Interviewer: The target is a bacterial 8-oxo-dGTP diphosphatase, with this sequence: MLKPIRVTGALITDGDKILIARRAPGQSLAGHWEFPGGKVEPGETPEESLRRELHEELGIVAEVGEHFATSVHHHPRGTIELQVYFARIKSGQLVLKVHDAVAWVTPGELLEYDLLPADLPIAQRLLAACRG

The starting minibinder is: REITARLYFNPNYPDYYYMEFEVDGKVLGFFQDPDGEIYMVLDENFSEYSAEELEELYEELLEIFEEAKEEYRRRQ

This is the structural model for those sequences.
């Protein structure tokens, strides 16, 4: 019925580790960890959105790679599509503009962190993919 | 069509369910949180599916998912 809300997330890799970032105080779900990203704006591809969000939130120039997975959630208020891509830091140093911490973790370590509920489906899929 | 399924258990998240389906060689996941909300996790192989095709697949897989959860609960 309603148009889906398109959101991106990045699996920013360095070797076998993935970057997660903790939401700073003053935001909803503060203290939870997330895959960085945000809403796709009109006229953007998901990849363009992710490059923009990673620069805005973390101060980096990211190279966006392959699509990993899309998580679809039907809420009474509308459908949310979380589109997740692999990414690498091409240049820049991390500057935390909306987060208060980062961690580089293996996929097996992801579920030891208090991830955003919306990111749990992606984390589970990633762990399953590593096992098989 | 050919469907196989695997239920994953994570002891850090005991009130959540995750099941992967392989549908004609393509992988799709169902994730359910404690509030009963279901997330459908799609890899790139589903990018060419229409919304109608995905909805039909969702309904079919939901039945399998619910039966698997019921069986798991009976064994607890």
């Amino acid at each position: 019925m309603l148009k889906p809300i398109r959101v991106t997330g990045a699996l920013i890799t360095d070797g076998d580790k993935i970057l997660i970032a903790r939401r700073a105080p003053g935001q909803s779900l503060a203290g939870h960890w997330e895959f960085p990203g945000g809403k796709v704006e009109p006229g953007e591809t998901p990849e363009e959105s992710l490059r923009r969000e990673l620069h805005e939130e973390l101060g980096i120039v990211a190279e966006v790679g392959e699509h990993f997975a899309t998580s679809v959630h039907h809420h009474p208020r509308g459908t949310i599509e979380l589109q997740v891509y692999f990414a690498r830091i091409k240049s820049g140093q991390l500057v935390l503009k909306v987060h208060d911490a980062v961690a580089w973790v293996t996929p097996g370590e992801l579920l030891e962190y208090d991830l955003l509920p919306a990111d749990l489906p992606i984390a589970q899929r990633l762990l399953a993919a590593c096992r098989g | 069509r050919e469907i196989t399924a695997r239920l994953y258990f994570n002891p850090n998240y005991p009130d959540y369910y995750y099941m992967e389906f392989e549908v004609d060689g393509k992988v799709l996941g169902f994730f359910q949180d404690p509030d009963g909300e279901i997330y459908m996790v799609l890899d790139e192989n589903f990018s060419e599916y229409s919304a109608e095709e995905l909805e039909e697949l969702y309904e079919e897989l939901l039945e399998i998912f619910e039966e698997a959860k019921e069986e798991y609960r009976r064994r607890q």

Designer: All structures and outcomes here are computed predictions, and none has been tested experimentally.

Interviewer: The first trial is E20W. What happens?

Designer: Predicted affinity is far lower. The binder's E20, on strand 2, lies against the target's R125 and forms a salt bridge with it. Tryptophan removes the negative charge and adds a bulky ring, and the variant has no reliably predicted binding position. Either the lost charge or the added bulk could be responsible. The starting sequence remains the working design.

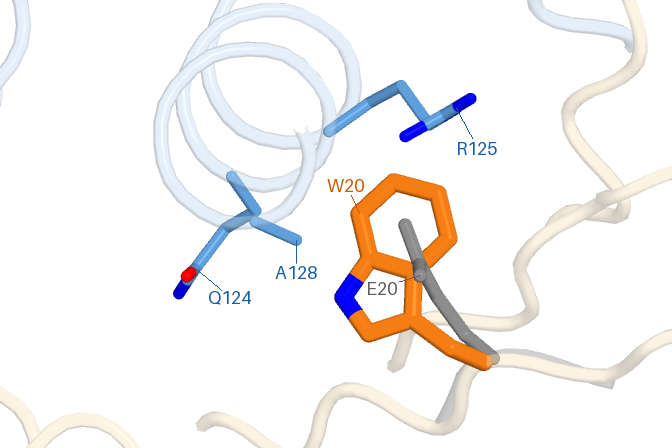
E20W laid onto the earlier pose near target Q124, R125 and A128, with the old side chain gray, the new one orange and target residues blue. Dashes in these pictures mark polar contacts in a single prediction; a bond that most other predictions lack is treated as absent in the text.

Interviewer: What about F31V, on strand 3?

Designer: The modelled interaction gets much weaker, so F31 stays. Its ring rests against the target's L120, P121 and Q124, while with valine the binder's placement becomes uncertain. A short, branched side chain probably cannot cover this largely nonpolar stretch of helix.

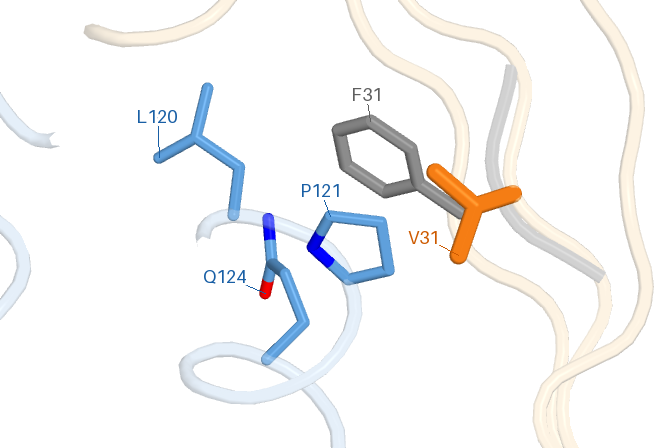
F31V laid onto the earlier pose, beside target L120, P121 and Q124.

Interviewer: How do E37Y and V41I fare together?

Designer: Predicted affinity is about the same, and neither is kept. Both sit on strand 4. The binder's E37 touches and hydrogen bonds to target H73, whereas tyrosine meets H75 and P76 instead. Isoleucine at 41 retains valine's contacts with target P121 and R125 and adds a hydrogen bond from its backbone to R125. Gains and losses may cancel, or both changes may matter little.

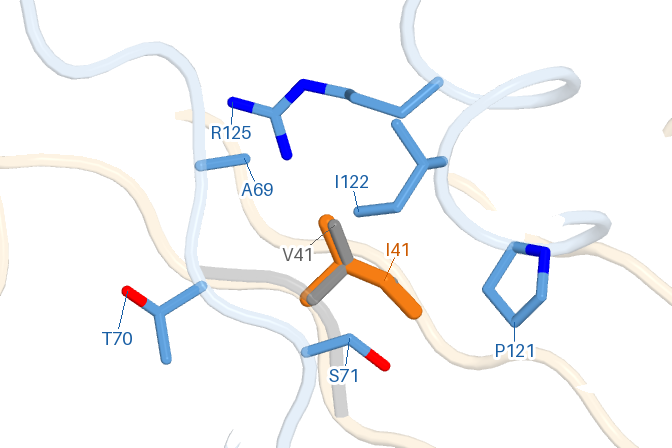
V41I among target A69, T70, S71, P121, I122 and R125.

Interviewer: And D43E, in the loop after that strand?

Designer: The modelled interaction holds steady. The binder's D43 only grazes target H67, F68, A69 and R125, while the longer glutamate reaches R125 for a salt bridge. That arginine already pairs with the binder's E20, so another acid may add little. The aspartate stays.

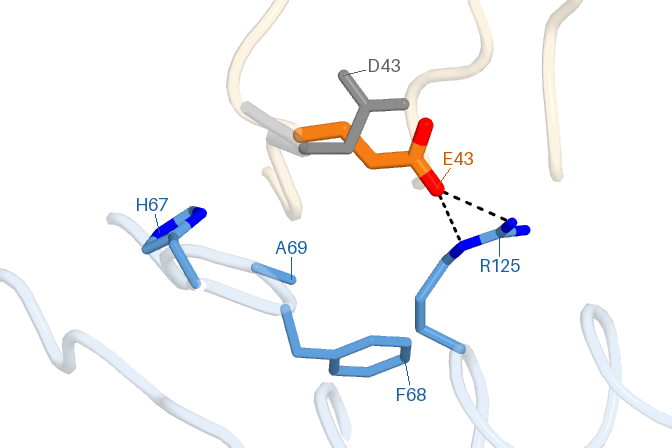
D43E near target H67, F68, A69 and R125.

Interviewer: What comes of pairing R6N with D35E?

Designer: The pair is expected to make little difference and is left behind. Binder position 6 is on strand 1 and position 35 is in a loop. Both remain polar, and neither makes lasting contact with the target before or after.

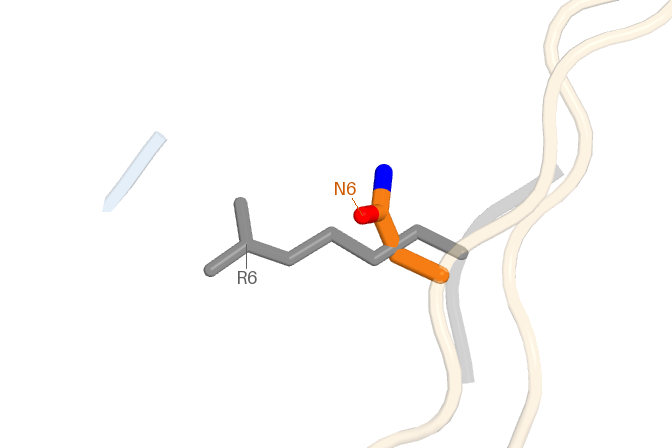
R6N, with no target residue close enough to be drawn.

Interviewer: Suppose E37Y is combined with M40K.

Designer: Predicted affinity is higher, and this becomes the working design. The binder's Y37 trades glutamate's contacts with target H73 for contact with P76. At binder position 40, also on strand 4, lysine keeps methionine's backbone hydrogen bond to target V72. Elsewhere, the binder's E44 stops resting against target H67. These contacts don't explain the gain. Since E37Y was neutral alongside V41I, it is tempting to credit the lysine, but neither change appears alone.

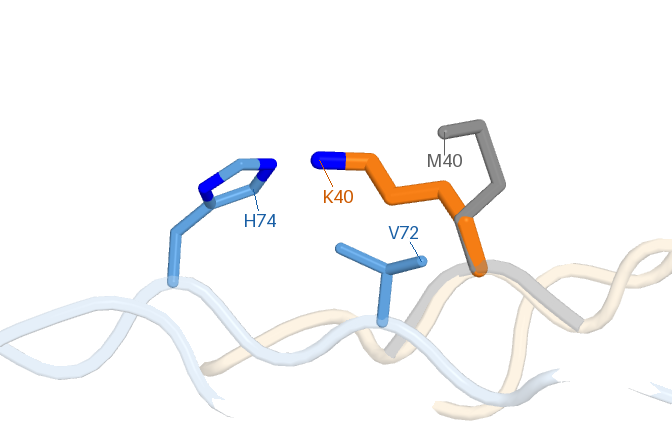
M40K beside target V72 and H74.

Interviewer: What does K40I do from there?

Designer: It is expected to hurt, so lysine stays. The backbone bond to target V72 survives, the binder's Y13 gains a hydrogen bond to the backbone of target L115, and its Y37 picks up target H73. None of that accounts for the decline. Isoleucine generally suits strands, but this spot may prefer a flexible or charged side chain.

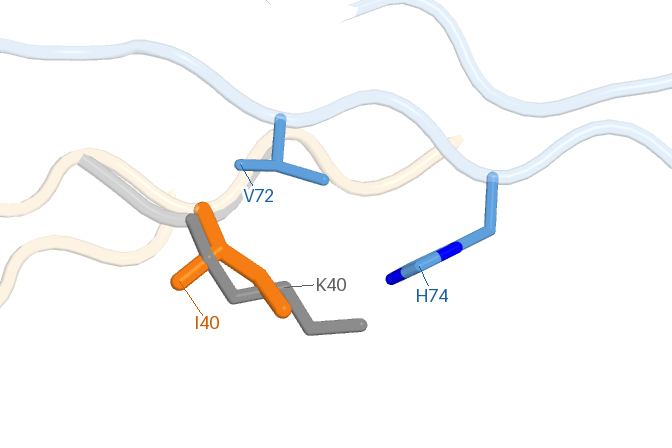
K40I next to target V72 and H74.

Interviewer: How about R6L, on strand 1?

Designer: Predicted affinity drops sharply, and the change is discarded. The binder's R6 just brushes target G132, leucine has no persistent target contact, and the binder's E44 settles back against target H67. The contacts offer no explanation for so large a loss. Asparagine was tolerated here alongside D35E, so I would infer a preference for polarity, perhaps for the sake of the binder's own fold.

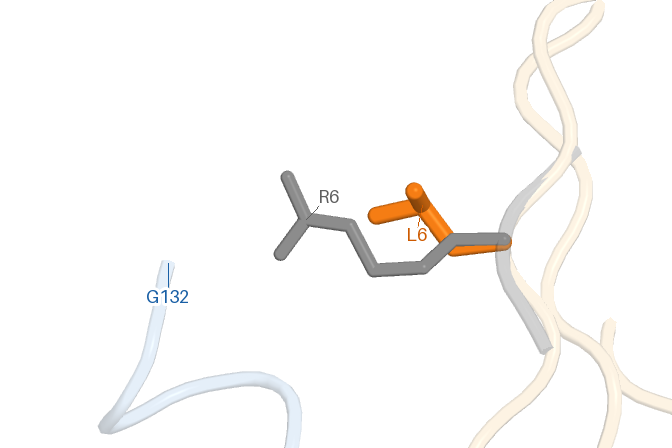
R6L near target G132.

Interviewer: What is the outcome for N10V?

Designer: The modelled interaction gets stronger, and V10 joins the working design. In this binder loop, asparagine lies against target L111, whereas valine only skims L111 and Q124. However, the binder's neighboring P11 now nestles against target L111 and L127, and its Y37 gains contact with target H73. The benefit may be indirect, with valine shaping the loop so that the proline ring meets the leucines.

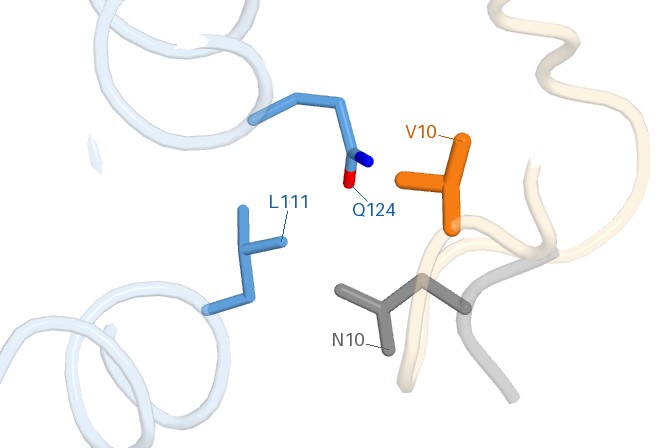
N10V near target L111 and Q124.

Interviewer: Does Y37F make a difference?

Designer: Hardly any to predicted affinity, and tyrosine is retained. In the working design, the binder's Y37 leans on target H73 and H75. Phenylalanine, which lacks the hydroxyl, makes only glancing contact with H73. This suggests that neither the hydroxyl nor close contact with those histidines contributes much.

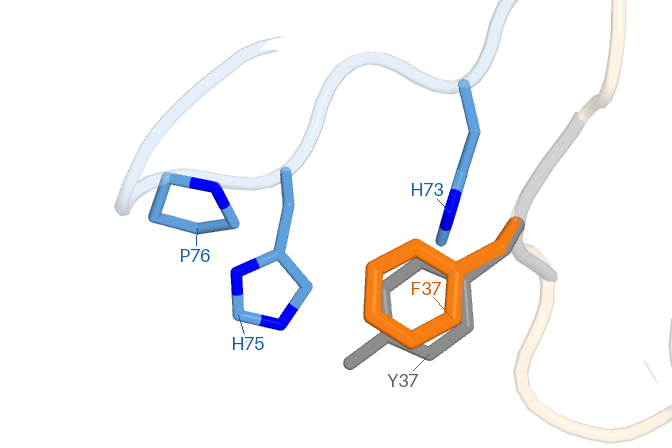
Y37F beside target H73, H75 and P76.

Interviewer: Moving to the binder's first helix, what about S47L?

Designer: That is expected to help, and it is carried forward. Serine has no regular contact with the target, but leucine reaches target T70. The binder's D43 also gains a salt bridge to target R125, while its E44 loses a hydrogen bond to target H67. Leucine suits helices and can cover threonine's methyl group, so it plausibly extends the nonpolar interface.

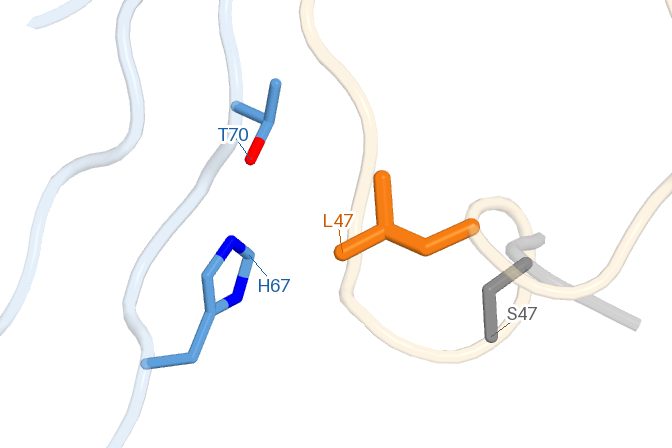
S47L near target H67 and T70.

Interviewer: And if F31 becomes methionine, F31M?

Designer: Predicted affinity is lower, so the ring stays. Methionine still reaches target L120, P121 and Q124. The binder's Y13 gains a hydrogen bond to the backbone of target L115, and its Y39 meets target A118. But the binder's Y18 and D43 lose their hold on target R125, and its E44 slips off target H67. Taken with the valine result, this suggests that greasiness is insufficient, and that a broad, rigid ring seats the surrounding interface better.

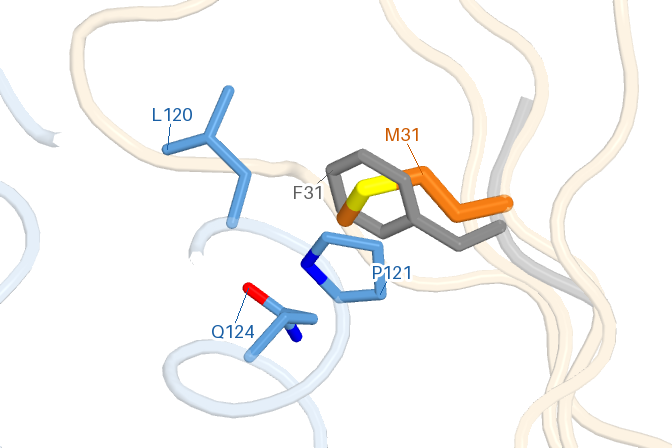
F31M against target L120, P121 and Q124.

Interviewer: How does E44P turn out?

Designer: The modelled interaction is essentially unchanged, and glutamate stays. At the start of the binder's first helix, where proline is often tolerated, the new ring keeps the contact with target H67 and adds F68. Meanwhile the binder's Y18 loses contact with target R125, and its L47 with target T70, which may offset the addition.

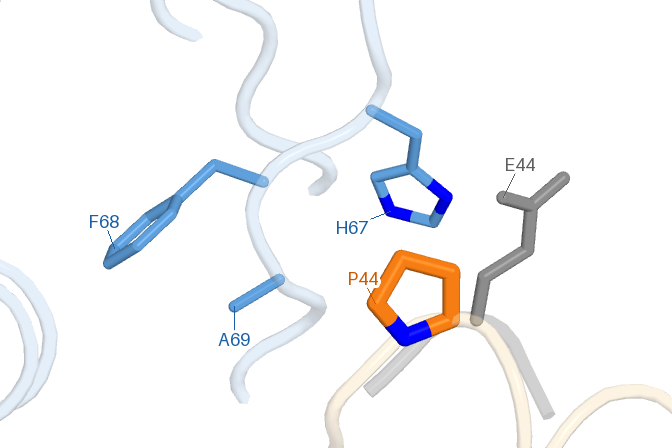
E44P beside target H67, F68 and A69.

Interviewer: What does K40I do now that V10 and L47 are present?

Designer: The modelled interaction again gets weaker, and lysine is kept. The backbone bond to target V72 persists, but the binder's D43 loses its salt bridge to target R125, and its L47 leaves target T70. The surrounding shifts differ from before, so the consistent lesson is the predicted preference for lysine over isoleucine, with the cause uncertain.

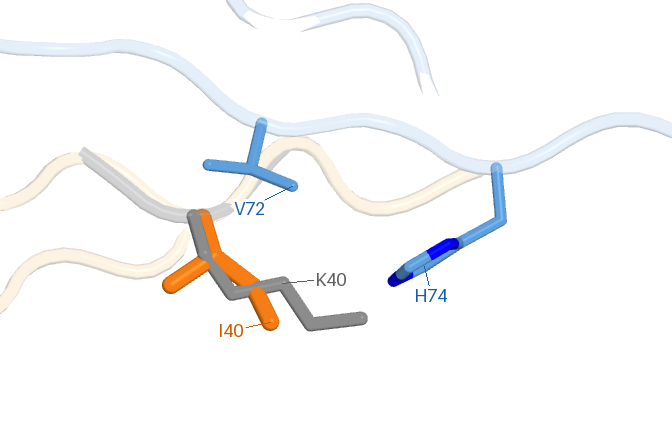
K40I in the updated design, beside target V72 and H74.

Interviewer: What about Y49W?

Designer: It is expected neither to help nor to hurt, and isn't adopted. Neither aromatic residue in this binder loop engages the target consistently, so the larger ring apparently has nothing extra to cover.

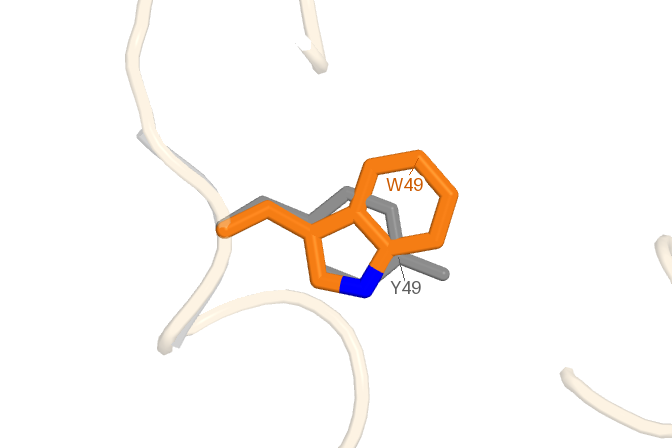
Y49W, with no target residue near enough to be shown.

Interviewer: And Y16H, in another loop?

Designer: Predicted affinity stays level, and Y16 remains. The tyrosine rests on target L120, which the smaller histidine scarcely reaches. The binder's Y13 gains a hydrogen bond to the backbone of target L115, and its E44 loses contact with target H67. With the binder's Y13 and F31 also covering L120, this ring may be partly redundant.

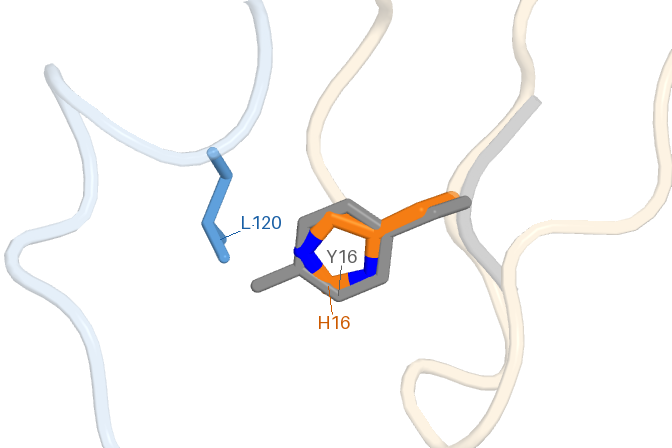
Y16H next to target L120.

Interviewer: What happens when V27P accompanies Y49W?

Designer: The modelled interaction is about as strong as before, so the working design stands. On strand 3, proline touches target R125 just as valine does, and the binder's W49 again stays clear of the target. The backbone of the binder's V41 gains a hydrogen bond to R125, while its D43 loses the salt bridge. Either compact nonpolar residue seems able to sit against the arginine.

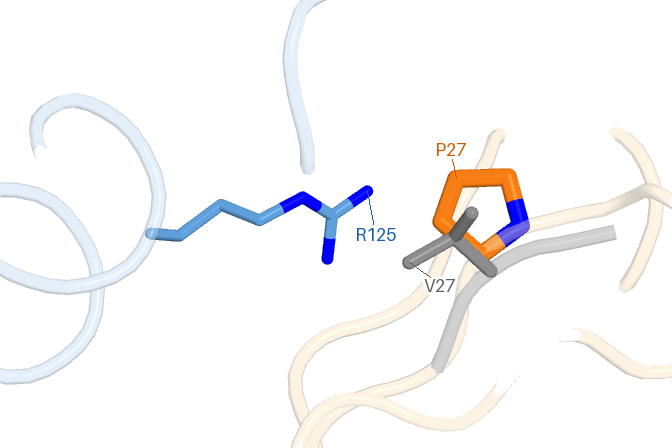
V27P beside target R125.

Interviewer: How does the design respond to F9A?

Designer: Predicted affinity barely moves, and the change isn't taken up. In this binder loop, phenylalanine and alanine both make only faint contact with target Q124. Unlike the ring at binder position 31, this one appears to add little to the interface.

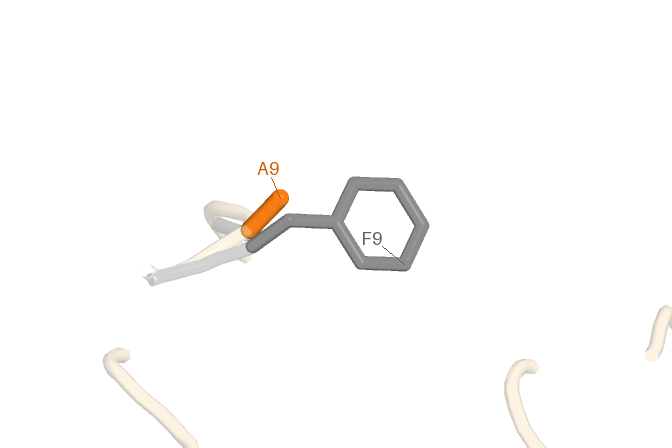
F9A, with no target residue within drawing distance.

Interviewer: What does P11K bring?

Designer: No appreciable change in predicted affinity, so proline stays. The binder's P11 sits against target L111 and L127. Lysine keeps L111 and gives up L127, but forms a salt bridge with target E112 and a hydrogen bond to the backbone of target G108. Polar contacts compete with water, so they may merely make up for the lost nonpolar one.

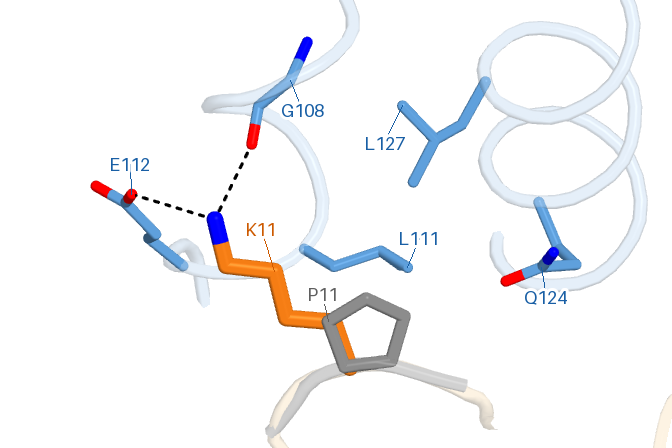
P11K among target G108, L111, E112, Q124 and L127.

Interviewer: Which design comes out best overall?

Designer: The one carrying N10V, E37Y, M40K and S47L. Its predicted affinity is far higher than at the start, and its interface is modelled with confidence. Its sequence is: REITARLYFVPNYPDYYYMEFEVDGKVLGFFQDPDGYIYKVLDENFLEYSAEELEELYEELLEIFEEAKEEYRRRQ

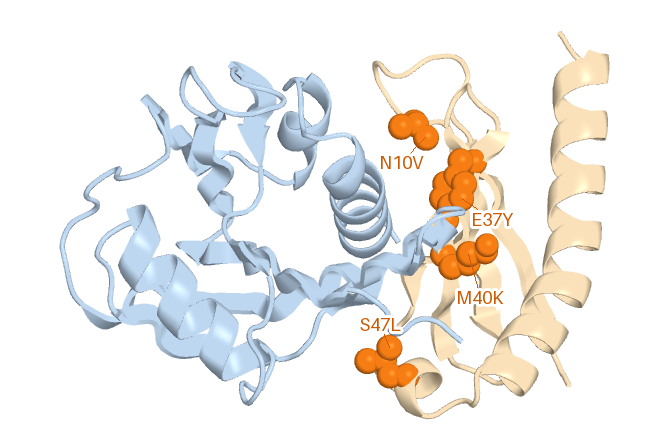
The whole final complex, with the target pale blue, the binder pale orange and side chains that differ from the start as orange spheres.

Interviewer: So what does this target want from a binder?

Designer: The predictions favor a strand that pairs with the target's own, with the backbones of binder positions 40 and 42 bonding to target V72 and T70. Lysine is preferred to isoleucine at 40, and a leucine at binder position 47 adds cover over T70.

They also favor nonpolar and aromatic side chains across the target's helical surface. Binder F31 covers target L120, P121 and Q124, with binder Y39 and V41 also meeting P121. Binder Y13 lies across target L111 and L120, and valine at binder position 10 seems to help the adjacent proline reach the target's leucines. Target R125 is met by an acid at binder position 20, with binder Y18, V27 and V41 around it.

The changes to avoid, on these predictions, are tryptophan in place of the binder's E20, valine or methionine in place of F31, isoleucine at 40 and leucine at 6. Binder positions 9, 16 and 49 look more forgiving, and extra salt bridges, as from glutamate at 43 or lysine at 11, do not by themselves raise predicted affinity.